Mutating an antibody against bacterial thioredoxin

The starting design is an antibody Fv, a heavy and a light variable domain, set against the small bacterial redox protein thioredoxin.

Target sequence: MVHINSEADFKIQVLDANKICLVDLFSNRCPPCKVLAPTISSLADRYAGKVTMCKVDVDQAPAVAQQYGVSAIPTVLIINNGKEIKRLIGLQPEPEYVAVLDKLVGEDKK

Starting design: VH: EVQLLESGGGLVQPGGSLRLSCAASGFTLKEYNMSWVRQAPGKGLEWVSAISAIEGSTYYADSVKGRFTISRDNSKNTLYLQMNSLRAEDTAVYYCAKEGIYGAYWGQGTLVTVSS VL: DIQMTQSPSSLSASVGDRVTITCRASQSISIYLNWYQQKPGKAPKLLIYAASSLQSGVPSRFSGSGSGTDFTLTISSLQPEDFATYYCQQKPLSPPYTFGQGTKVEIK

Backbone model:
């Protein structure tokens, strides 16, 4: 689990990384964001070594939320090699994230 | 390119009704929190109403609660404000706003005049 | 409801002056405060978001500071194009959103 608290750290850890990232945009004042946290932890275990799980506190790095035009939180961005390929808006059940990530990981297997 | 085009403003008598439309293009309306903000002539900005992304929960300022209804038609990518029991103090330019978490993108507005 | 009070209601200043506008919230709003500029006949334009973050394309002479209840918009060197009315906005995760009454800036 990578914790991102600045736009500069987001660039290094997500945008310039040559990997698949799941980015959880959250705030500590967001009750649905707290409900999502166990799901993100479960996904981190499930996709260890294949997908990097990133948490962005929008109160510490508001420019990230602004850059991606995020309207509601939680929002999960799926970023592959610095490019957003999917976003999941609001609280979603774990199978929704698994479906997206399995497709991406399966494509990398060839 | 994001565009918001408000319409439906005009002159109406006190106690009358009017429906404003906001046609959105360049983005999917239901994916964003959307709001209406108004500005009476020569006065400041007043938030009026909002509808939440996806779930569509609705919110109203106390000054309009029970008289105004926000809605959207996702198939037309259009936001609406139904205004009933209009009063002179509702006279304003009404802006449609695409809300981010922090700041918003605004349309050019449509004028509603309640004849007083 | 949270009330936002701006100070001053209007001001006149010369080109090159440092201009400071304040906004006070009736209770803590953390960093959830935006600053907008509005020119006559136009929709408001976002300048500062999250109290101190500069919106893309906005000149660096604009800056914001504060958290909690007391917030400041500063124009470090006033330019002729900065003639406008400025609004603070309190914007929590869920409505209502609340604007200050505005500050009109006139350039001498």
């Amino acid at each position: 689990m990578v914790h991102i608290n600045s736009e500069a750290d987001f660039k290094i850890q997500v945008l310039d990384a040559n990997k698949i990232c799941l980015v959880d945009l959250f705030s500590n004042r967001c009750p649905p964001c707290k409900v999502l946290a166990p799901t993100i932890s479960s996904l981190a275990d499930r996709y260890a070594g294949k997908v990097t799980m990133c948490k962005v506190d929008v109160d510490q790095a508001p420019a990230v939320a602004q850059q991606y035009g995020v309207s509601a939180i939680p929002t999960v961005l799926i970023i592959n090699n610095g490019k957003e390929i999917k976003r999941l808006i609001g609280l979603q059940p774990e199978p929704e994230y698994v479906a997206v990530l399995d497709k991406l990981v399966g494509e990398d297997k060839k | 390119e994001v565009q918001l085009l408000e319409s439906g403003g005009g002159l109406v008598q006190p106690g009358g009704s009017l429906r404003l439309s906001c046609a959105a293009s360049g983005f999917t309306l239901k994916e964003y929190n959307m709001s209406w903000v108004r500005q009476a002539p020569g006065k400041g900005l007043e938030w009026v109403s909002a509808i939440s992304a996806i779930e569509g929960s609705t919110y109203y300022a106390d000054s309009v609660k029970g008289r105004f209804t926000i809605s959207r038609d996702n198939s037309k990518n259009t936001l609406y404000l139904q205004m009933n029991s209009l009063r002179a103090e509702d006279t304003a330019v009404y802006y449609c706003a695409k809300e981010g978490i922090y700041g918003a993108y605004w349309g050019q507005g449509t004028l509603v005049t309640v004849s007083s | 409801d949270i009330q936002m009070t701006q100070s001053p209601s209007s001001l006149s200043a010369s080109v090159g002056d440092r201009v400071t506008i304040t906004c006070r919230a009736s209770q803590s709003i953390s960093i959830y405060l935006n600053w907008y500029q509005q020119k006559p006949g136009k929709a408001p334009k976002l300048l500062i978001y999250a109290a101190s973050s500069l919106q893309s394309g906005v000149p660096s002479r604009f800056s914001g500071s504060g958290s909690g209840t007391d917030f400041t918009l500063t124009i470090s060197s006033l330019q002729p194009e900065d003639f406008a009315t400025y609004y603070c906005q309190q914007k929590p995760l869920s409505p209502p959103y609340t604007f200050g009454q505005g500050t009109k800036v006139e350039i001498k």

Residues are numbered sequentially along each chain, not by an antibody scheme. Binder residues are marked heavy or light. All structures and outcomes here are computational predictions, and none has been checked by experiment.

The heavy chain lies along the target loop from G69 to I73. Heavy I101 forms a backbone hydrogen bond with target V70, heavy N33 and E99 hydrogen-bond to target S71, and heavy E31 and I54 rest on target I89. The light chain covers target R29, C30 and D59, along with the helix bearing P62, A63 and Q66. Each round makes one mutation in the current lead, initially this design.

Problem: Light Y49, a framework residue, lies against target P62, A63 and Q66. What does light Y49->W do?

Solution: It gives a far poorer predicted binder, with no reliable pose to inspect. Tryptophan is still aromatic, but its double ring may be too bulky to sit against this helix.

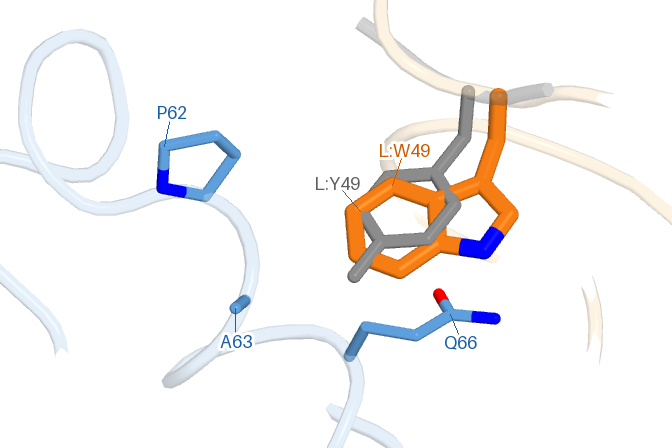
Light Y49->W beside target P62, A63 and Q66, with the old side chain gray, the new one orange and target residues blue. Only one of the repeated predictions is pictured each time, with dashes for its possible hydrogen bonds; the discussion ignores those that don't recur across predictions.

Problem: Heavy Y32, in CDR-H1, rests on target S71. How does heavy Y32->F fare?

Solution: The mutation is predicted to be neutral, so the lead keeps its tyrosine. Phenylalanine makes the same contact, suggesting that the hydroxyl adds little.

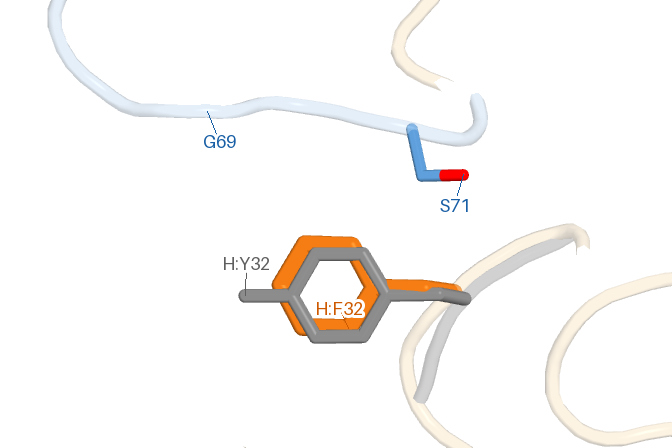
Heavy Y32->F with target G69 and S71.

Problem: Heavy A53, in CDR-H2, only grazes target A72. What follows from heavy A53->G?

Solution: The design ranks far worse and has no dependable pose. So faint a contact hardly explains this, though the flexibility of glycine may unsettle the loop.

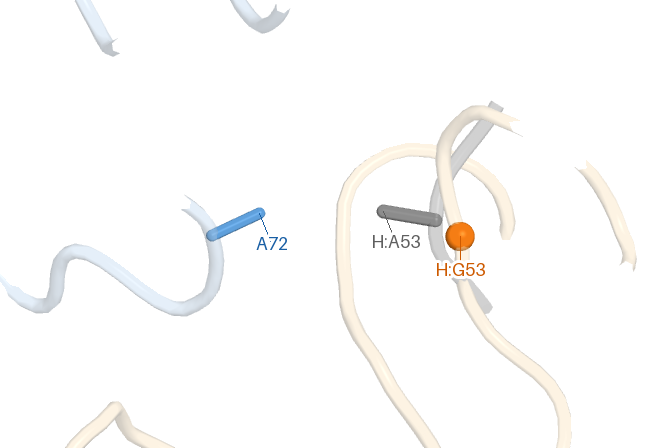
Heavy A53->G near target A72.

Problem: Heavy N33 makes two hydrogen bonds with target S71, one through each residue's backbone. What is the effect of heavy N33->D?

Solution: It is computed to be unfavorable. Aspartate scarcely reaches S71, and the bond from heavy E99 to S71 goes too. Asparagine's amide can donate a hydrogen bond to a backbone carbonyl while a carboxylate cannot, which probably undoes this small network.

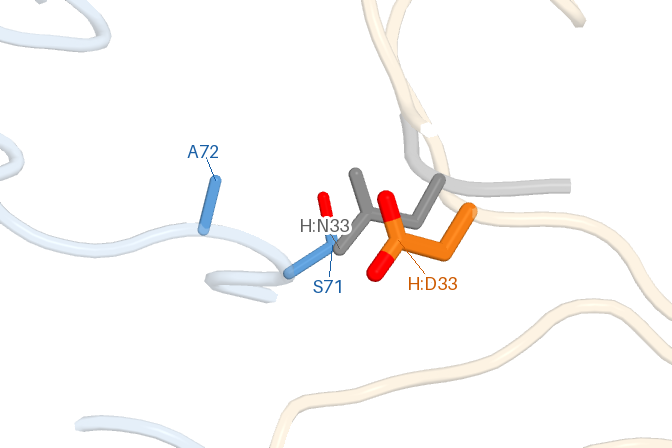
Heavy N33->D with target S71 and A72.

Problem: With light Y49 spanning target P62, A63 and Q66, what happens on light Y49->V?

Solution: This is predicted to be strongly deleterious, and no trustworthy pose emerges. Short, branched valine presumably cannot cover the same stretch of helix. Both a larger and a smaller hydrophobic residue now fall short of tyrosine.

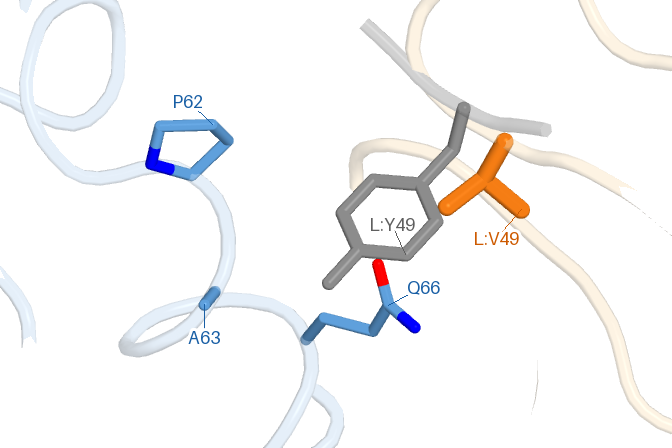
Light Y49->V beside target P62, A63 and Q66.

Problem: Light L93, in CDR-L3, sits against target C30 and I73. How does light L93->E compare?

Solution: It ranks much worse, and the binder's placement becomes uncertain. The likely cost is putting a charge, which favors water, against two nonpolar side chains.

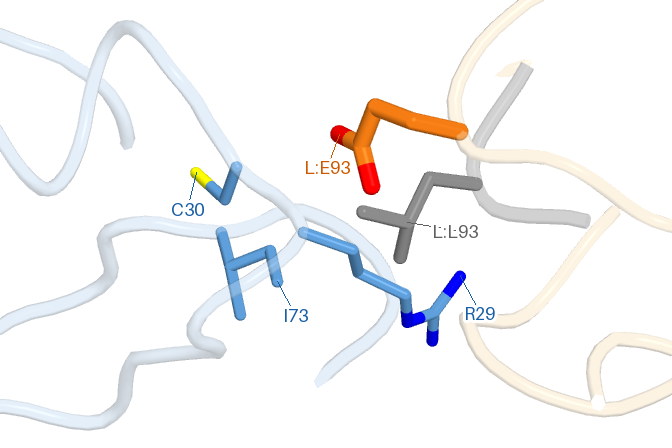
Light L93->E with target R29, C30 and I73.

Problem: Heavy G103, in CDR-H3, brushes target Q66. What comes of heavy G103->A?

Solution: The mutation is computed to be highly unfavorable. Alanine also just brushes Q66, but contacts vanish elsewhere: heavy I101 leaves target I73, light I31 leaves target D59, and light L93 leaves target C30. The loop may need a backbone shape or a tight fit that only glycine allows.

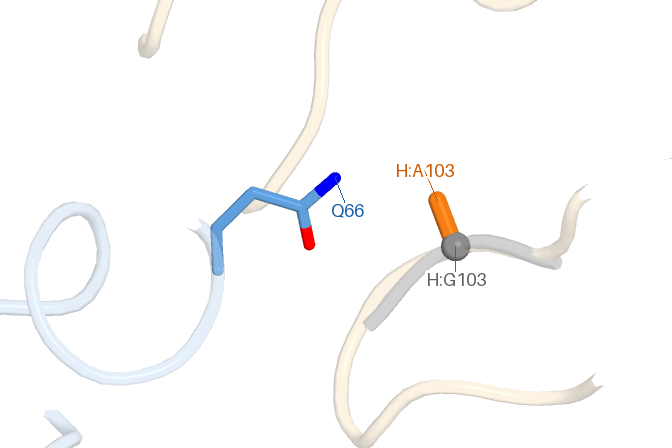
Heavy G103->A near target Q66.

Problem: Light S30, in CDR-L1, hydrogen-bonds to target R29. What does light S30->D bring?

Solution: The result is a better predicted binder and becomes the current lead. Aspartate holds no persistent target contact in this model, so direct contacts do not explain the gain. A negative charge near the positive R29 could still attract it at a distance.

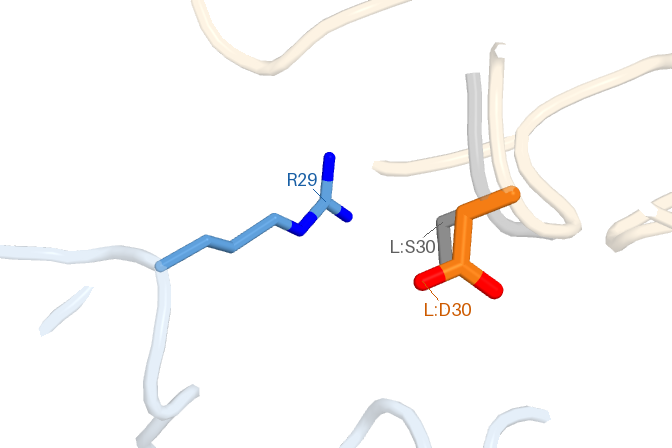
Light S30->D near target R29.

Problem: Heavy A53 is in only slight contact with target A72. How does the lead respond to heavy A53->H?

Solution: It ranks far worse. Histidine presses against target A72 and I89, while light L93 loses target C30, so the ring may be shifting the whole binder. With glycine also poor, this position seems to suit the modest size of alanine.

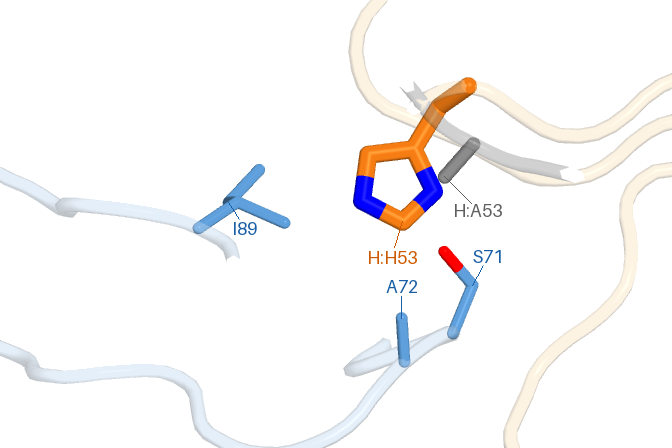
Heavy A53->H with target S71, A72 and I89.

Problem: In the current lead, light Y32 lies against target R29 and D59 and hydrogen-bonds to both. What does light Y32->L change?

Solution: The mutation is predicted to be deleterious. Leucine still touches R29 but loses D59 and both hydrogen bonds. Tyrosine probably suits this charged patch because it offers a flat ring and a polar tip together.

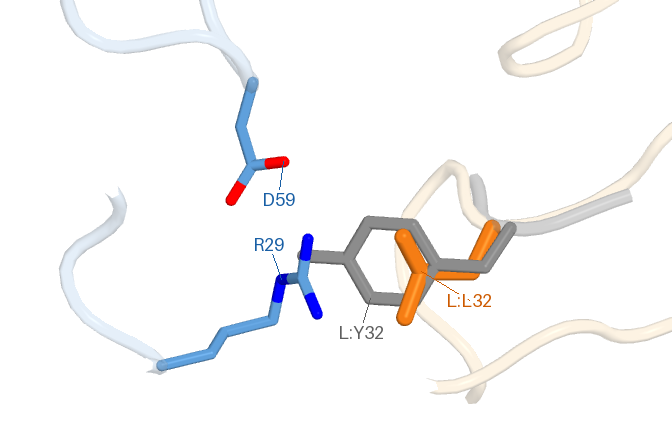
Light Y32->L with target R29 and D59.

Problem: The ring of heavy Y32 leans on target S71. What is the outcome of heavy Y32->R?

Solution: This is a much poorer predicted binder. Arginine trades S71 for target G69, touching it and bonding to its backbone, and heavy N33 settles against S71. The new positive charge lies close to target R87, and repulsion plausibly outweighs the added bond.

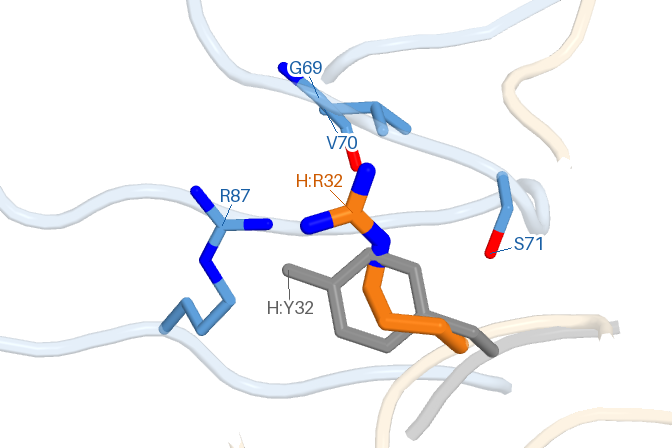
Heavy Y32->R with target G69, V70, S71 and R87.

Problem: At the same contact with target S71, how does heavy Y32->H do?

Solution: It ranks worse, though the drop is smaller than with arginine. Histidine keeps S71 and adds a hydrogen bond to the backbone of target G69, so the contacts alone do not account for the loss. Across the variants, this position appears to prefer an uncharged six-membered ring to a more polar group.

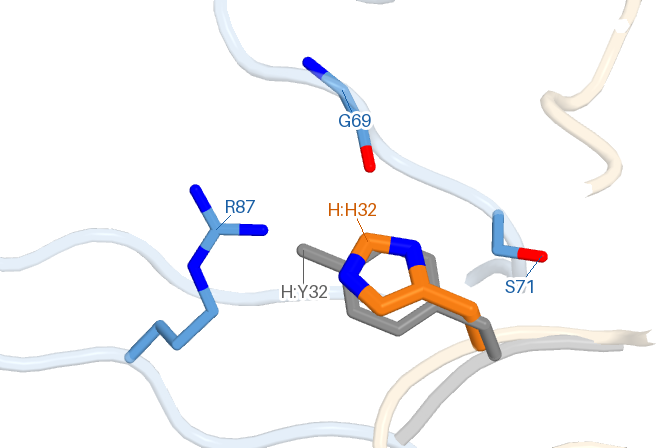
Heavy Y32->H with target G69, S71 and R87.

Problem: Heavy Y102, in CDR-H3, rests on target P62 and hydrogen-bonds to target D59 and the backbone of target V58. What does heavy Y102->F do?

Solution: The mutation is computed to be favorable and joins light D30 in the current lead. Both hydrogen bonds go, and the ring now lies against V58 as well as P62. Those bonds may not have repaid the cost of taking a hydroxyl out of water in a largely nonpolar spot.

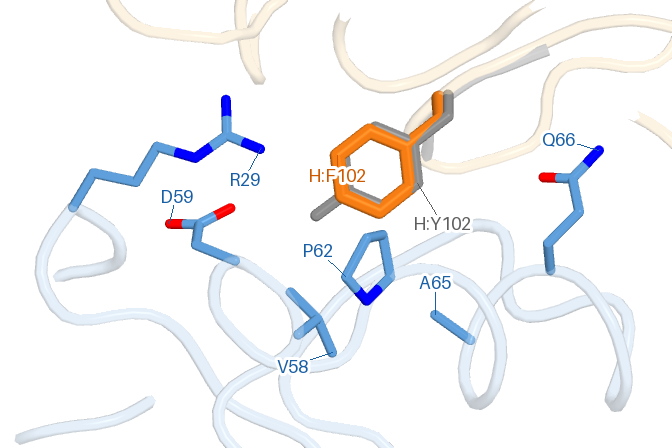
Heavy Y102->F with target R29, V58, D59, P62, A65 and Q66.

Problem: Light S53, in CDR-L2, skims target P62. What is the effect of light S53->N?

Solution: The ranking is essentially unchanged, and serine stays. Asparagine makes fuller contact with P62, but a polar amide probably gains little from touching proline.

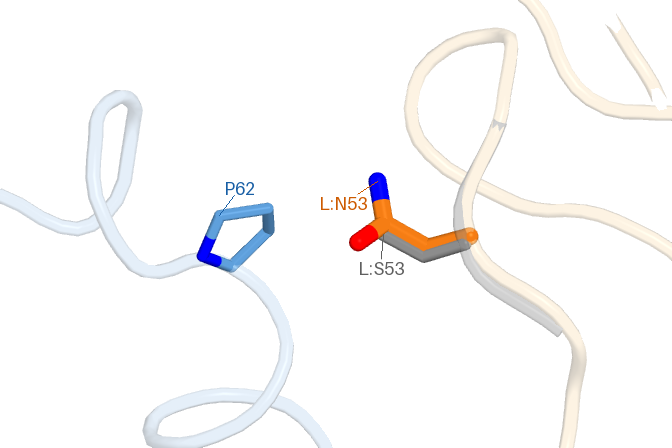
Light S53->N near target P62.

Problem: Heavy G100, in CDR-H3, has only marginal contact with target V70 and S71. How does heavy G100->L fare?

Solution: It is predicted to be beneficial and is carried forward. Leucine covers target G69, which has no side chain to obstruct it. Heavy F102 gains a backbone hydrogen bond to target Q66, and light D30 now meets target R29 in a salt bridge, while light Y32 loses its hydrogen bond to R29. Leucine may both fill empty space and steady the loop.

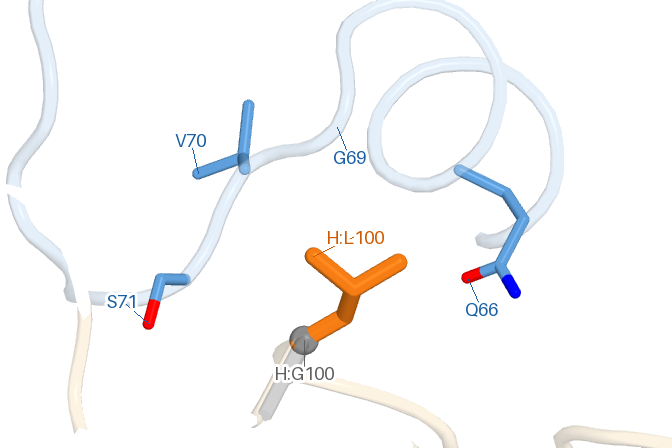
Heavy G100->L with target Q66, G69, V70 and S71.

Problem: Light Y49 still covers target P62, A63 and Q66. What follows from light Y49->K?

Solution: The design is a poorer predicted binder. Lysine retains only Q66. Heavy F102 picks up contact with target A65 and Q66 but loses its backbone bond, and light I31 gains target P62. Heavy I101 slips off target V58, and light D30 sits less closely on target R29. Like tryptophan and valine, lysine seems unable to match the fit of tyrosine on the helix.

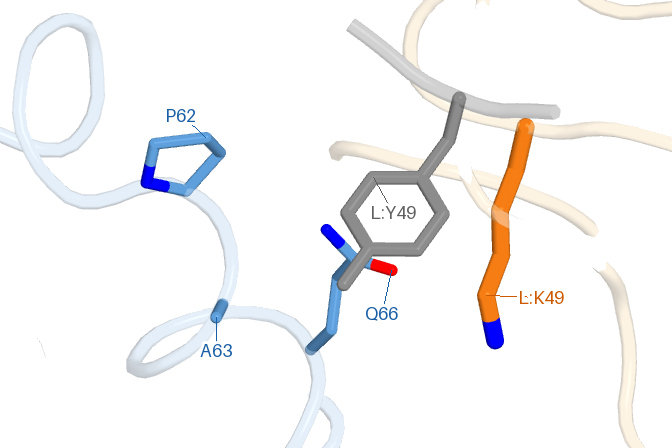
Light Y49->K beside target P62, A63 and Q66.

Problem: Heavy F102 lies against target V58 and P62, with its backbone bonded to target Q66. What does heavy F102->L do?

Solution: It ranks far worse. Leucine keeps only P62. Light D30 loses its contact and salt bridge with target R29, and light I31 leaves target D59, although light Y32 regains its bond to R29. Since both tyrosine and phenylalanine do better, the site probably needs the reach and flatness of a ring.

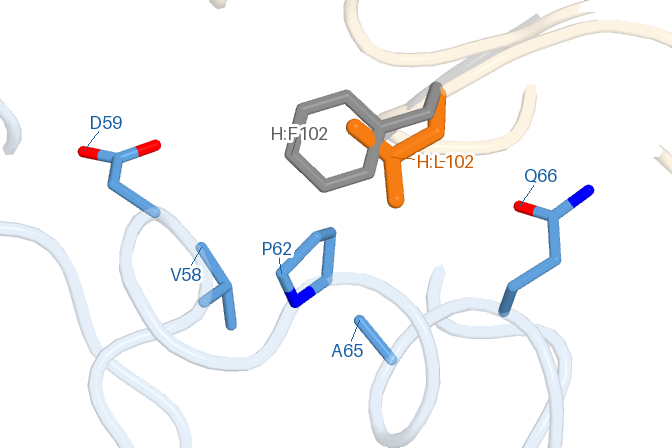
Heavy F102->L with target V58, D59, P62, A65 and Q66.

The best design carries light S30->D, heavy Y102->F and heavy G100->L. It is a far better predicted binder than the start, with a confidently modelled interface.

Final design: VH: EVQLLESGGGLVQPGGSLRLSCAASGFTLKEYNMSWVRQAPGKGLEWVSAISAIEGSTYYADSVKGRFTISRDNSKNTLYLQMNSLRAEDTAVYYCAKELIFGAYWGQGTLVTVSS VL: DIQMTQSPSSLSASVGDRVTITCRASQSIDIYLNWYQQKPGKAPKLLIYAASSLQSGVPSRFSGSGSGTDFTLTISSLQPEDFATYYCQQKPLSPPYTFGQGTKVEIK

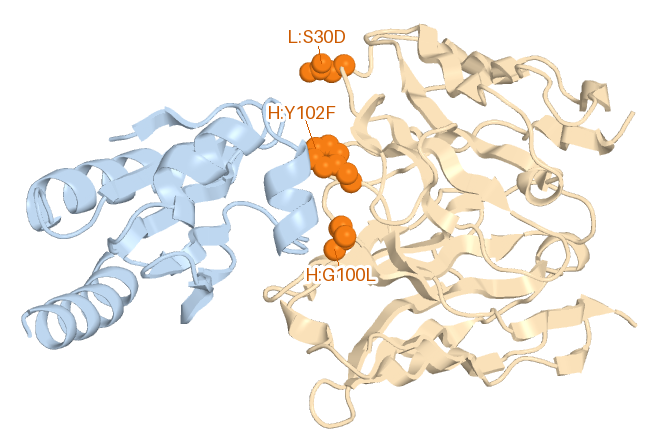
The final complex, with the target pale blue, the binder pale orange and the side chains that differ from the start as orange spheres.

Against this target, the predictions favor a nonpolar CDR-H3 core: heavy L100 over target G69, heavy I101 along the target's V70 to I73 loop, and heavy F102 on target V58 and P62. Target S71 is best met by the amide of heavy N33 and a tyrosine or phenylalanine at heavy 32. On the light chain, they favor tyrosine at 49 against the helix, tyrosine at 32 by target R29 and D59, aspartate at 30 near R29, and nonpolar leucine at 93 beside target I73.

They disfavor a positive charge near target R87, a negative charge at heavy 33 or light 93, and the loss of the rings at heavy 102, light 32 or light 49. Heavy A53 and G103 are best left alone, despite how little of the target they touch.